Biochemist: The target is a NarL/FixJ family DNA-binding response regulator from Salisediminibacterium halotolerans, possibly just part of the protein. The binder is an 89-residue minibinder.

Target sequence: MAEQTSERHAVIVAKDHTEFETCRDVQCEPWQIDIRSGISKDDAWDIVFYVYDPVDGDAFLKDFSSVFPIIIVTKGEVTDEILHLAEQEIRGLIRSSYLIEKGADILRDMDITPFVVEPEANYTVARHVSDRQVQLRKISRFEVIEEKLPKTVTKDEMKTLEELVNGNDTDAIAKNRHYSKSTINSQISSLIKKFQLEDRTQLVVEMIRAGYVRSYK

Starting binder: SKMTIEEQLKMRKEIEEFLEKLEKEIDELEKEKDSEKLKELKKEILDKMSEMFMNQPEELNNNPLFKWFLISLYRLVLRIERIMEKNKQ

Folding the sequences together gives this model.
């Protein structure tokens, strides 16, 4: 009689109830778990597990995120787009398989953390972090491969070409190489002609695309 | 390992303070439209996350506060990227 001090009510909001039916049997006092196709603002839910539907999901979150604490449940991979949903006032982001397998752990975690996340999200985040670390630390400079250049390209022109592929403008090249801007422009025009291209942009793109450069960190 | 309630509250507060400091720094850099400093901050956050993957894998799998910390850091990276993209416009 006195052991039941306060019930907590969770609802799984899903169009298809079938895969979540075992969630009703989760033993995590004082929690009671229901499954519904929809909810009302007048309801008294302590937590809403919204199975994300991209057709209606933005409207659902707009209507209910200020009324109820919401954990988003996704069937798909956690992408950057799904992670942007976590910027809204929500209580978590999990996959449906995690909810089905670990429902009791999720309910207990809500008392510990302001944001519930499954362990598998760690691997998705790690992959995205690794990709960004590669991008941030990639090639800092190019070296022109002299052996691949037309024989008519002079050593002076090769050095100017190397400055170009590393992103220096005419003013910077003139300063670095101790020539006038007019001399640097003449060298660039000569390179364009020797590679049978139309302009400076094509020259730089062709150097990189066709493998006239070696890349370094 | 199981943490006491007091240890959980202390860790939660430490995480909140760390995230709040980062959010404040991002707010200021956004106002200044300082994309170079935003890029440096993004790199610092990514380095912290890489450190967590390398040094604290058990905590990341088993501690709900560490999982929250990790995904919160990643959301800040995404926020920085949006600000930097907006600054190009």
């Amino acid at each position: 009689m006195a052991e039941q001090t306060s019930e907590r009510h969770a609802v799984i909001v899903a169009k298809d109830h079938t895969e979540f039916e075992t969630c009703r049997d989760v033993q995590c006092e004082p929690w009671q778990i229901d499954i519904r196709s929809g909810i009302s603002k007048d309801d008294a839910w302590d937590i809403v597990f919204y199975v994300y539907d991209p057709v209606d999901g933005d409207a659902f979150l707009k209507d209910f995120s200020s009324v109820f604490p919401i954990i988003i449940v996704t069937k798909g991979e956690v992408t950057d787009e799904i992670l942007h949903l976590a910027e809204q006032e929500i209580r978590g982001l999990i996959r449906s398989s995690y909810l089905i397998e670990k429902g009791a752990d999720i309910l207990r975690d809500m008392d510990i953390t302001p944001f519930v996340v499954e362990p598998e999200a760690n691997y998705t985040v790690a992959r995205h972090v690794s990709d960004r670390q590669v991008q941030l630390r990639k090639i800092s400079r190019f070296e022109v491969i002299e052996e691949k250049l037309p024989k008519t390209v002079t050593k002076d022109e090769m050095k100017t070409l190397e400055e170009l592929v590393n992103g220096n403008d005419t003013d910077a090249i003139a300063k670095n190489r101790h020539y006038s801007k007019s001399t640097i422009n003449s060298q660039i025009s000569s390179l364009i002609k020797k590679f049978q291209l139309e302009d400076r942009t094509q020259l730089v793109v062709e150097m990189i695309r066709a493998g006239y450069v070696r890349s370094y960190k | 390992s199981k943490m006491t309630i007091e240890e959980q509250l202390k860790m939660r507060k430490e995480i909140e303070e760390f995230l709040e400091k980062l959010e404040k720094e991002i707010d200021e850099l956004e106002k200044e439209k300082d994309s170079e400093k935003l890029k440096e901050l993004k790199k610092e956050i990514l380095d912290k996350m890489s450190e967590m993957f390398m040094n604290q894998p058990e905590e990341l799998n088993n501690n709900p506060l560490f999982k929250w910390f990790l995904i919160s850091l990643y959301r800040l990276v995404l926020r920085i990227e949006r600000i930097m993209e907006k600054n190009k416009q």

Where does it sit?

Structural biologist: On the target's helices around Leu83 and from Asn122 to Leu136, and on a loop carrying Pro114 and Phe115. Every structure and every effect on binding here is computed, not measured.

Biochemist: The first step mutates the binder's lysine 43 to tryptophan and arginine 75 to tyrosine. What happens?

Structural biologist: The variant falls far behind in the prediction. In the parent, our best design so far, Lys43 rests against the target's Leu136, near the like-charged Arg137, and Arg75 hydrogen-bonds to the backbone of its Ala86. The variant has no reliable placement, so neither mutation can be singled out.

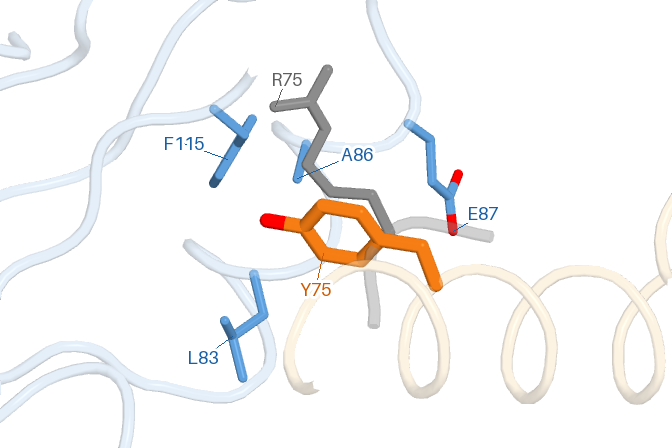
Arginine 75 to tyrosine near the target's Leu83, Ala86, Glu87 and Phe115, with old side chain gray, new orange and target blue. In every panel, a dashed line is a polar contact in that particular model; the text counts only contacts that most of the models share.

Biochemist: What about aspartate 47 to asparagine with tryptophan 68 to glutamate?

Structural biologist: That is a much poorer predicted binder, with an uncertain position. The parent's Asp47 hydrogen-bonds to the target's Gln133, and Trp68 covers its Pro114 and Phe115. A carboxylate probably suits that nonpolar patch badly, though either mutation could be responsible.

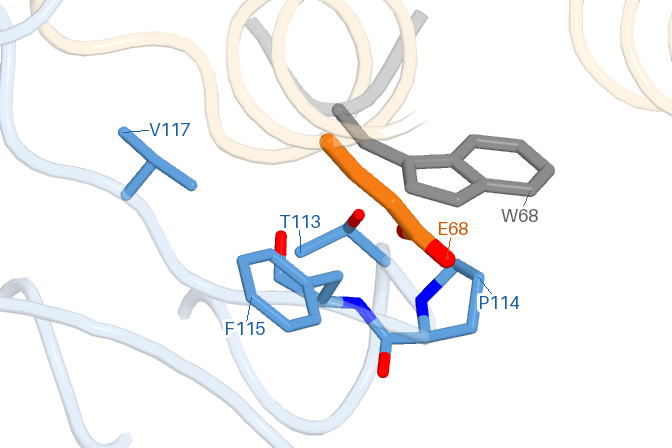
Tryptophan 68 to glutamate, superposed on the parent's pose, by the target's Pro114 and Phe115.

Biochemist: And isoleucine 71 to leucine?

Structural biologist: It comes out behind in the prediction. Ile71, in the binder's fourth helix, touches the target's Leu83 and Phe115, while leucine keeps only Phe115. The two are the same size, so branching seems to matter.

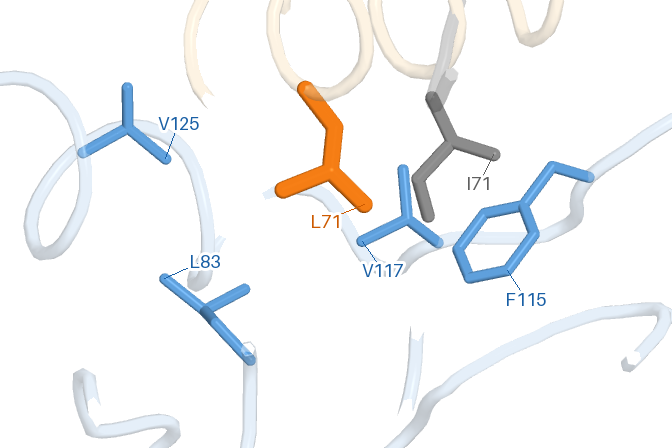
Isoleucine 71 to leucine among the target's Leu83, Phe115, Val117 and Val125.

Biochemist: Next door, leucine 70 to phenylalanine?

Structural biologist: This is a better predicted binder and becomes the parent. The ring keeps leucine's contacts with the target's Asn122 and Val125 and adds Ala126, plausibly filling room beside that small residue. Neighbours shift too: the binder's Ile71 gains Val125 as its Phe53 loses it.

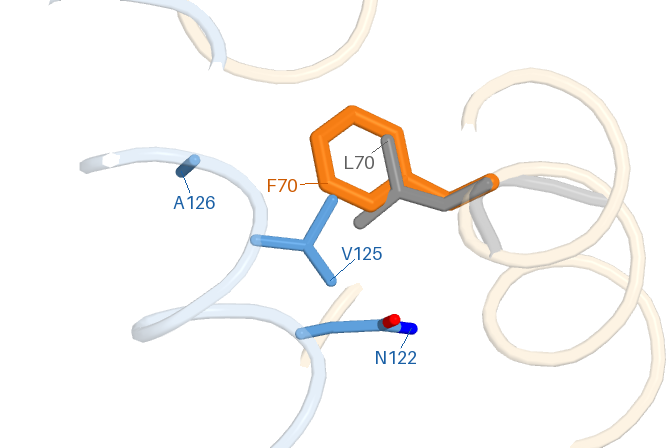
Leucine 70 to phenylalanine, with the old binder superposed on the new pose, against the target's Asn122, Val125 and Ala126.

Biochemist: How does arginine 12 to phenylalanine fare?

Structural biologist: Predicted binding is far poorer. Arg12, in the binder's first helix, lies against the target's Pro114. The variant cannot be placed with confidence, and that modest contact doesn't explain so large a drop.

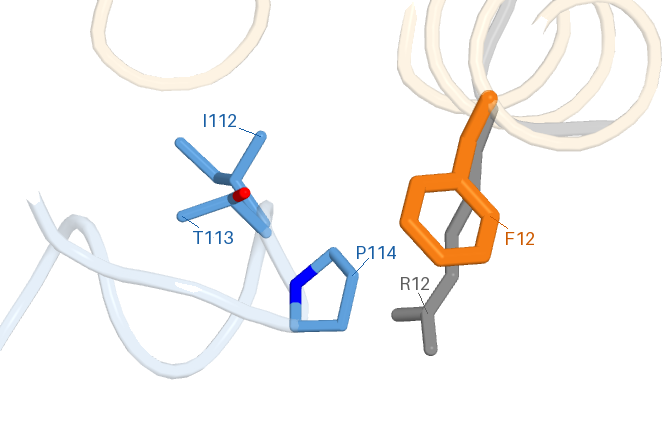
Arginine 12 to phenylalanine, overlaid on the parent's pose, near the target's Ile112, Thr113 and Pro114.

Biochemist: Then isoleucine 71 to phenylalanine?

Structural biologist: The prediction is about level, so the parent stays. The ring retains the target's Leu83, Phe115, Val117 and Val125 and extends to Ala86 and Leu93. However, the binder's Leu78 loses the target's Asp80 and Leu83, which may offset the gain.

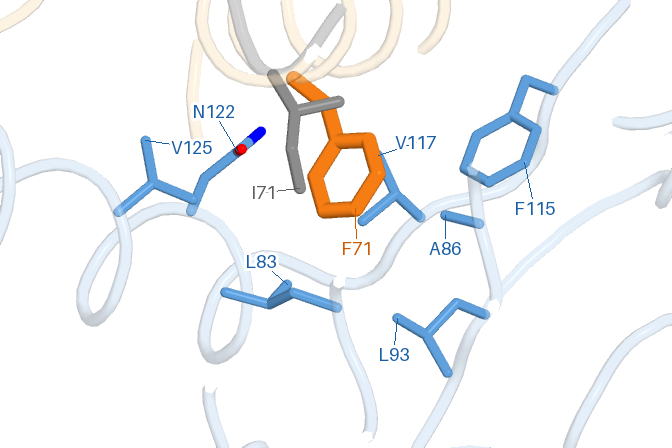
Isoleucine 71 to phenylalanine amid the target's Leu83, Ala86, Leu93, Phe115, Val117 and Val125.

Biochemist: What does methionine 54 to glutamine do?

Structural biologist: It leaves predicted binding essentially unchanged and isn't kept. Both side chains, in the binder's second helix, lean on the target's Arg209. The variant adds a hydrogen bond involving backbone, with no evident benefit.

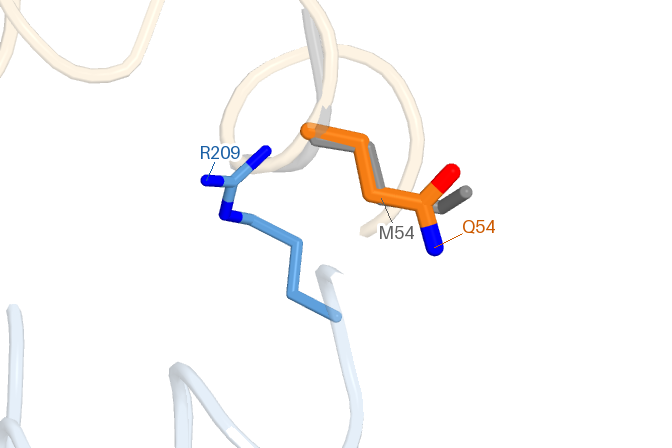
Methionine 54 to glutamine beside the target's Arg209.

Biochemist: In the same helix, leucine 46 to phenylalanine?

Structural biologist: That one comes out far behind in the prediction. Both residues contact the target's Val129 and Arg132. The ring adds Leu136, but a backbone hydrogen bond with Gln133 disappears. Its bulk may disturb how the helices meet, though the contacts hardly account for the size of the loss.

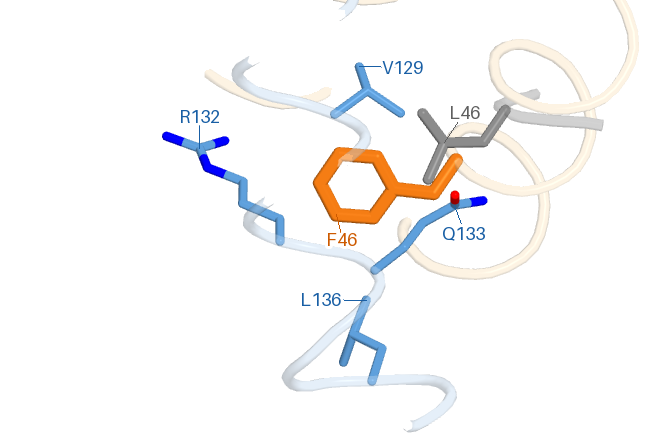
Leucine 46 to phenylalanine by the target's Val129, Arg132, Gln133 and Leu136.

Biochemist: And arginine 12 to tyrosine?

Structural biologist: It is a far poorer predicted binder, again without a dependable pose. A hydroxyl doesn't rescue a ring here. Arginine's flexibility or charge may matter beside the target's Pro114, or within the binder itself.

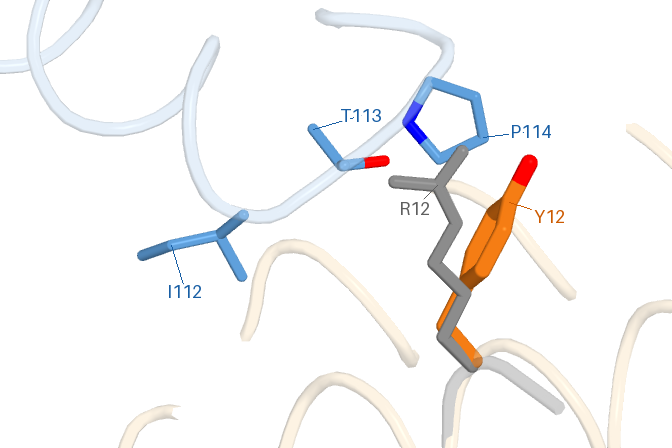
Arginine 12 to tyrosine, superposed on the parent's pose, near the target's Ile112, Thr113 and Pro114.

Biochemist: What about asparagine 61 to glutamate together with lysine 67 to glutamine?

Structural biologist: The pair comes out ahead in the prediction, giving a new parent. Asn61 hydrogen-bonds to the target's Tyr123, whereas glutamate only grazes Tyr123 and Pro119. Gln67 keeps a backbone hydrogen bond with the target's Asn122 but gives up lysine's contacts with Val117 and Pro119. These losses don't explain an improvement. The binder's more negative charge might contribute, but neither mutation is tested alone.

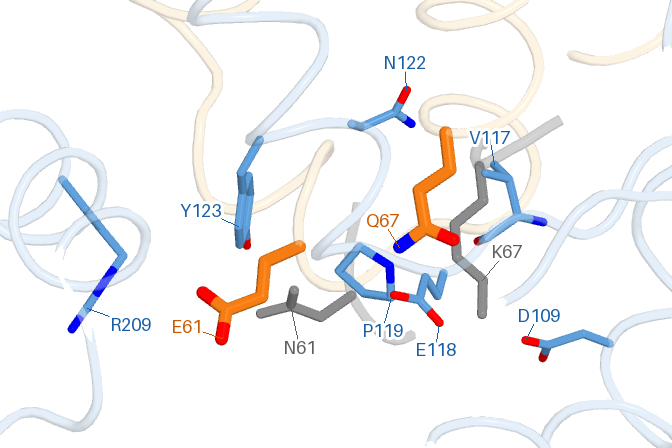
Asparagine 61 to glutamate and lysine 67 to glutamine around the target's Val117, Pro119, Asn122 and Tyr123.

Biochemist: Now aspartate 47 to leucine, plus tyrosine 74 to arginine?

Structural biologist: The prediction puts it far behind, with no trustworthy pose. The parent's Tyr74 hydrogen-bonds to the target's Asp80 and Arg132 and nestles among Leu83, Val125, His128 and Val129. Arginine would likely fit poorly there, next to another positive charge. But leucine also cannot make Asp47's side-chain hydrogen bond, so the cause is unresolved.

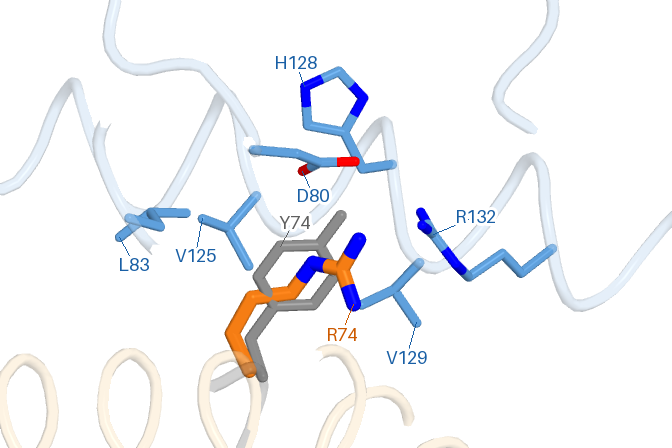
Tyrosine 74 to arginine, overlaid on the parent's pose, among the target's Asp80, Leu83, Val125, His128, Val129 and Arg132.

Biochemist: How about isoleucine 71 to valine and leucine 78 to valine?

Structural biologist: Together they make a much poorer predicted binder. Val71 keeps the target's Phe115 and Val117 but loses Leu83 and Val125. Val78 leaves its Asp80 and Leu83 and just brushes Arg132. Shortening both probably leaves Leu83 poorly covered, though their shares can't be separated.

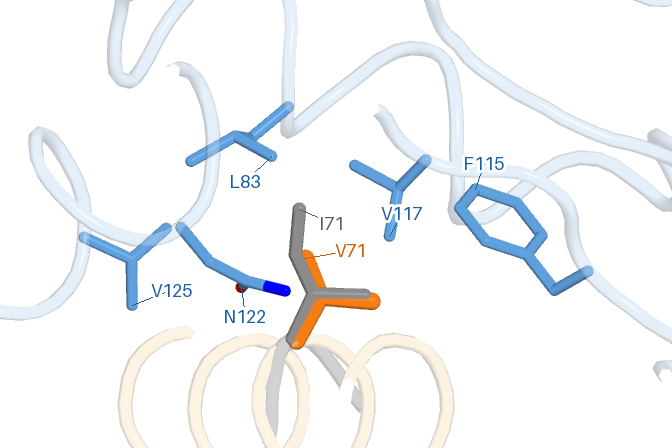
Isoleucine 71 to valine near the target's Leu83, Phe115, Val117 and Val125.

Biochemist: And glutamate 81 to arginine?

Structural biologist: It falls behind in the prediction. A salt bridge with the target's Arg132 gives way to neighbouring positive charges, and the binder's Leu46 and Tyr74 stop packing against that arginine. Repulsion is the likely cause.

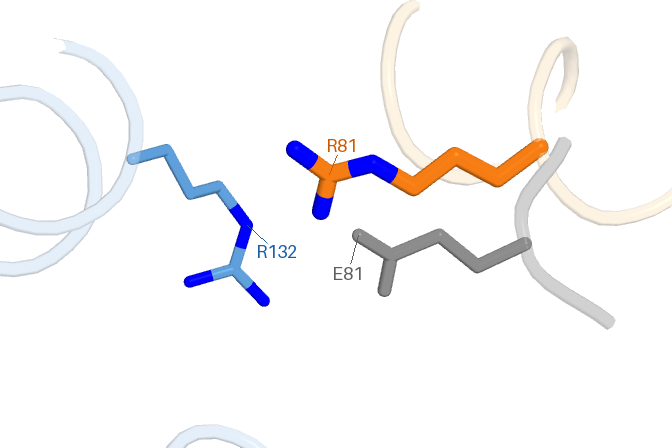
Glutamate 81 to arginine beside the target's Arg132.

Biochemist: What does isoleucine 71 to phenylalanine do in the current parent?

Structural biologist: Again it roughly ties in the prediction and isn't carried forward. The ring adds the target's Ala86, Leu93 and Asn122, while the binder's Tyr74 loses Asp80 and Leu83. As before, the extra reach seems to come at a neighbour's expense.

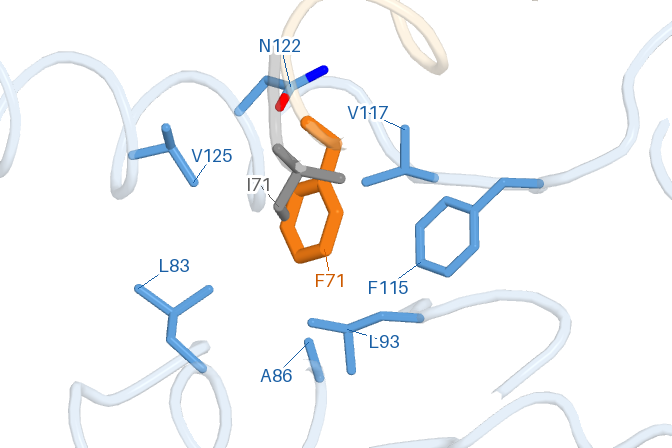
Isoleucine 71 to phenylalanine among the target's Leu83, Ala86, Leu93, Phe115, Asn122 and Val125.

Biochemist: Proline 64 to valine?

Structural biologist: Predicted binding is about the same, so proline stays. Both touch the target's Asp109, Ile112 and Thr113 and keep a backbone hydrogen bond with Thr113, suggesting that proline's ring is dispensable.

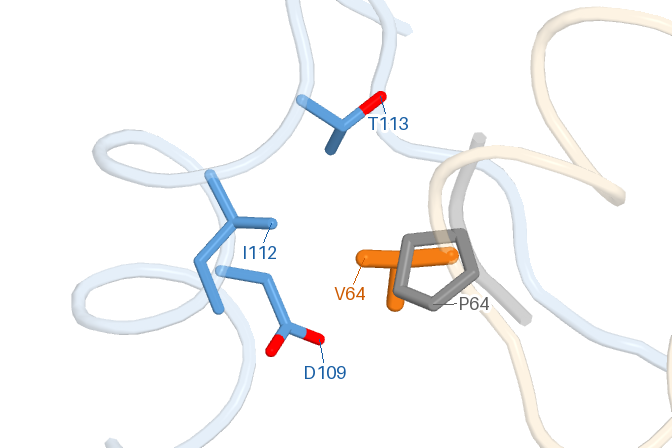
Proline 64 to valine against the target's Asp109, Ile112 and Thr113.

Biochemist: And phenylalanine 70 to leucine?

Structural biologist: The reversal is a poorer predicted binder. Leucine keeps the target's Asn122 but loses Val125 and Ala126, and the binder's Ile71 loses Val125 too. The binder's Phi53 neighbour, a phenylalanine, picks up Val125 and Val129, apparently without making up the difference.

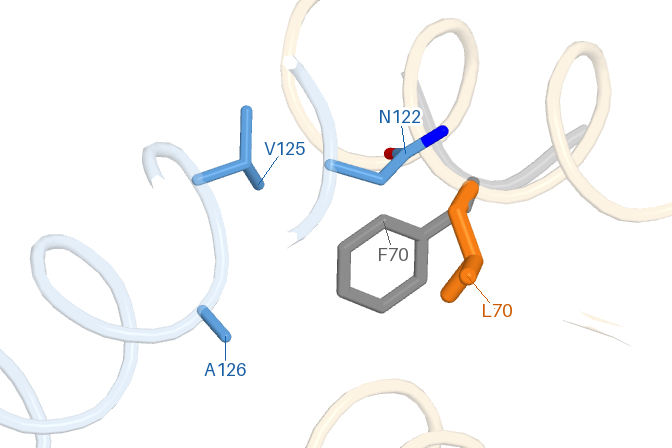
Phenylalanine 70 to leucine by the target's Asn122, Val125 and Ala126.

Biochemist: Which design is best overall?

Structural biologist: The one carrying leucine 70 to phenylalanine, asparagine 61 to glutamate and lysine 67 to glutamine. It comes out far ahead of the start in the prediction, with a confidently modelled interface.

Final binder: SKMTIEEQLKMRKEIEEFLEKLEKEIDELEKEKDSEKLKELKKEILDKMSEMFMNQPEELENNPLFQWFFISLYRLVLRIERIMEKNKQ

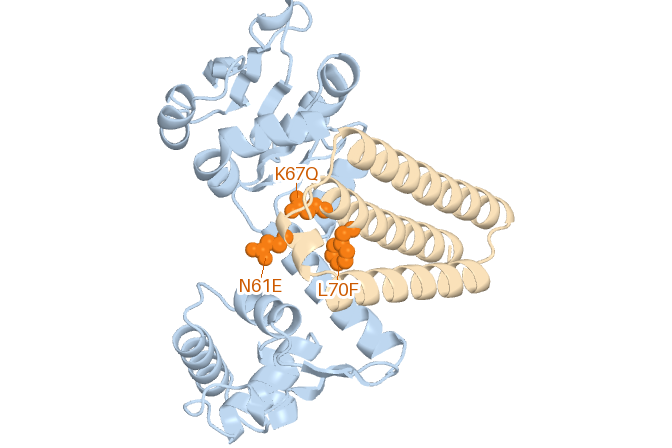
The whole final complex, target pale blue and binder pale orange, with side chains that differ from the start as orange spheres.

Biochemist: So what does this target want?

Structural biologist: The predictions favor a hydrophobic face on the binder's fourth helix: phenylalanine at 70 against the target's Val125 and Ala126, and isoleucine or phenylalanine at 71 spanning its Leu83 and Phe115. Around that face, they favor an acid at 81 facing the target's Arg132, leucine at 46, arginine at 12, and Glu61 with Gln67 as a pair. The binder's Trp68, Tyr74, Leu78, Asp47 and Arg75 look worth keeping, though each changes only alongside another mutation. Positions 54 and 64 tolerate the substitutions tried.

The predictions argue against aromatic rings at 12, phenylalanine at 46, leucine at 70 or 71, shortening 71 and 78 together, and a positive charge at 81.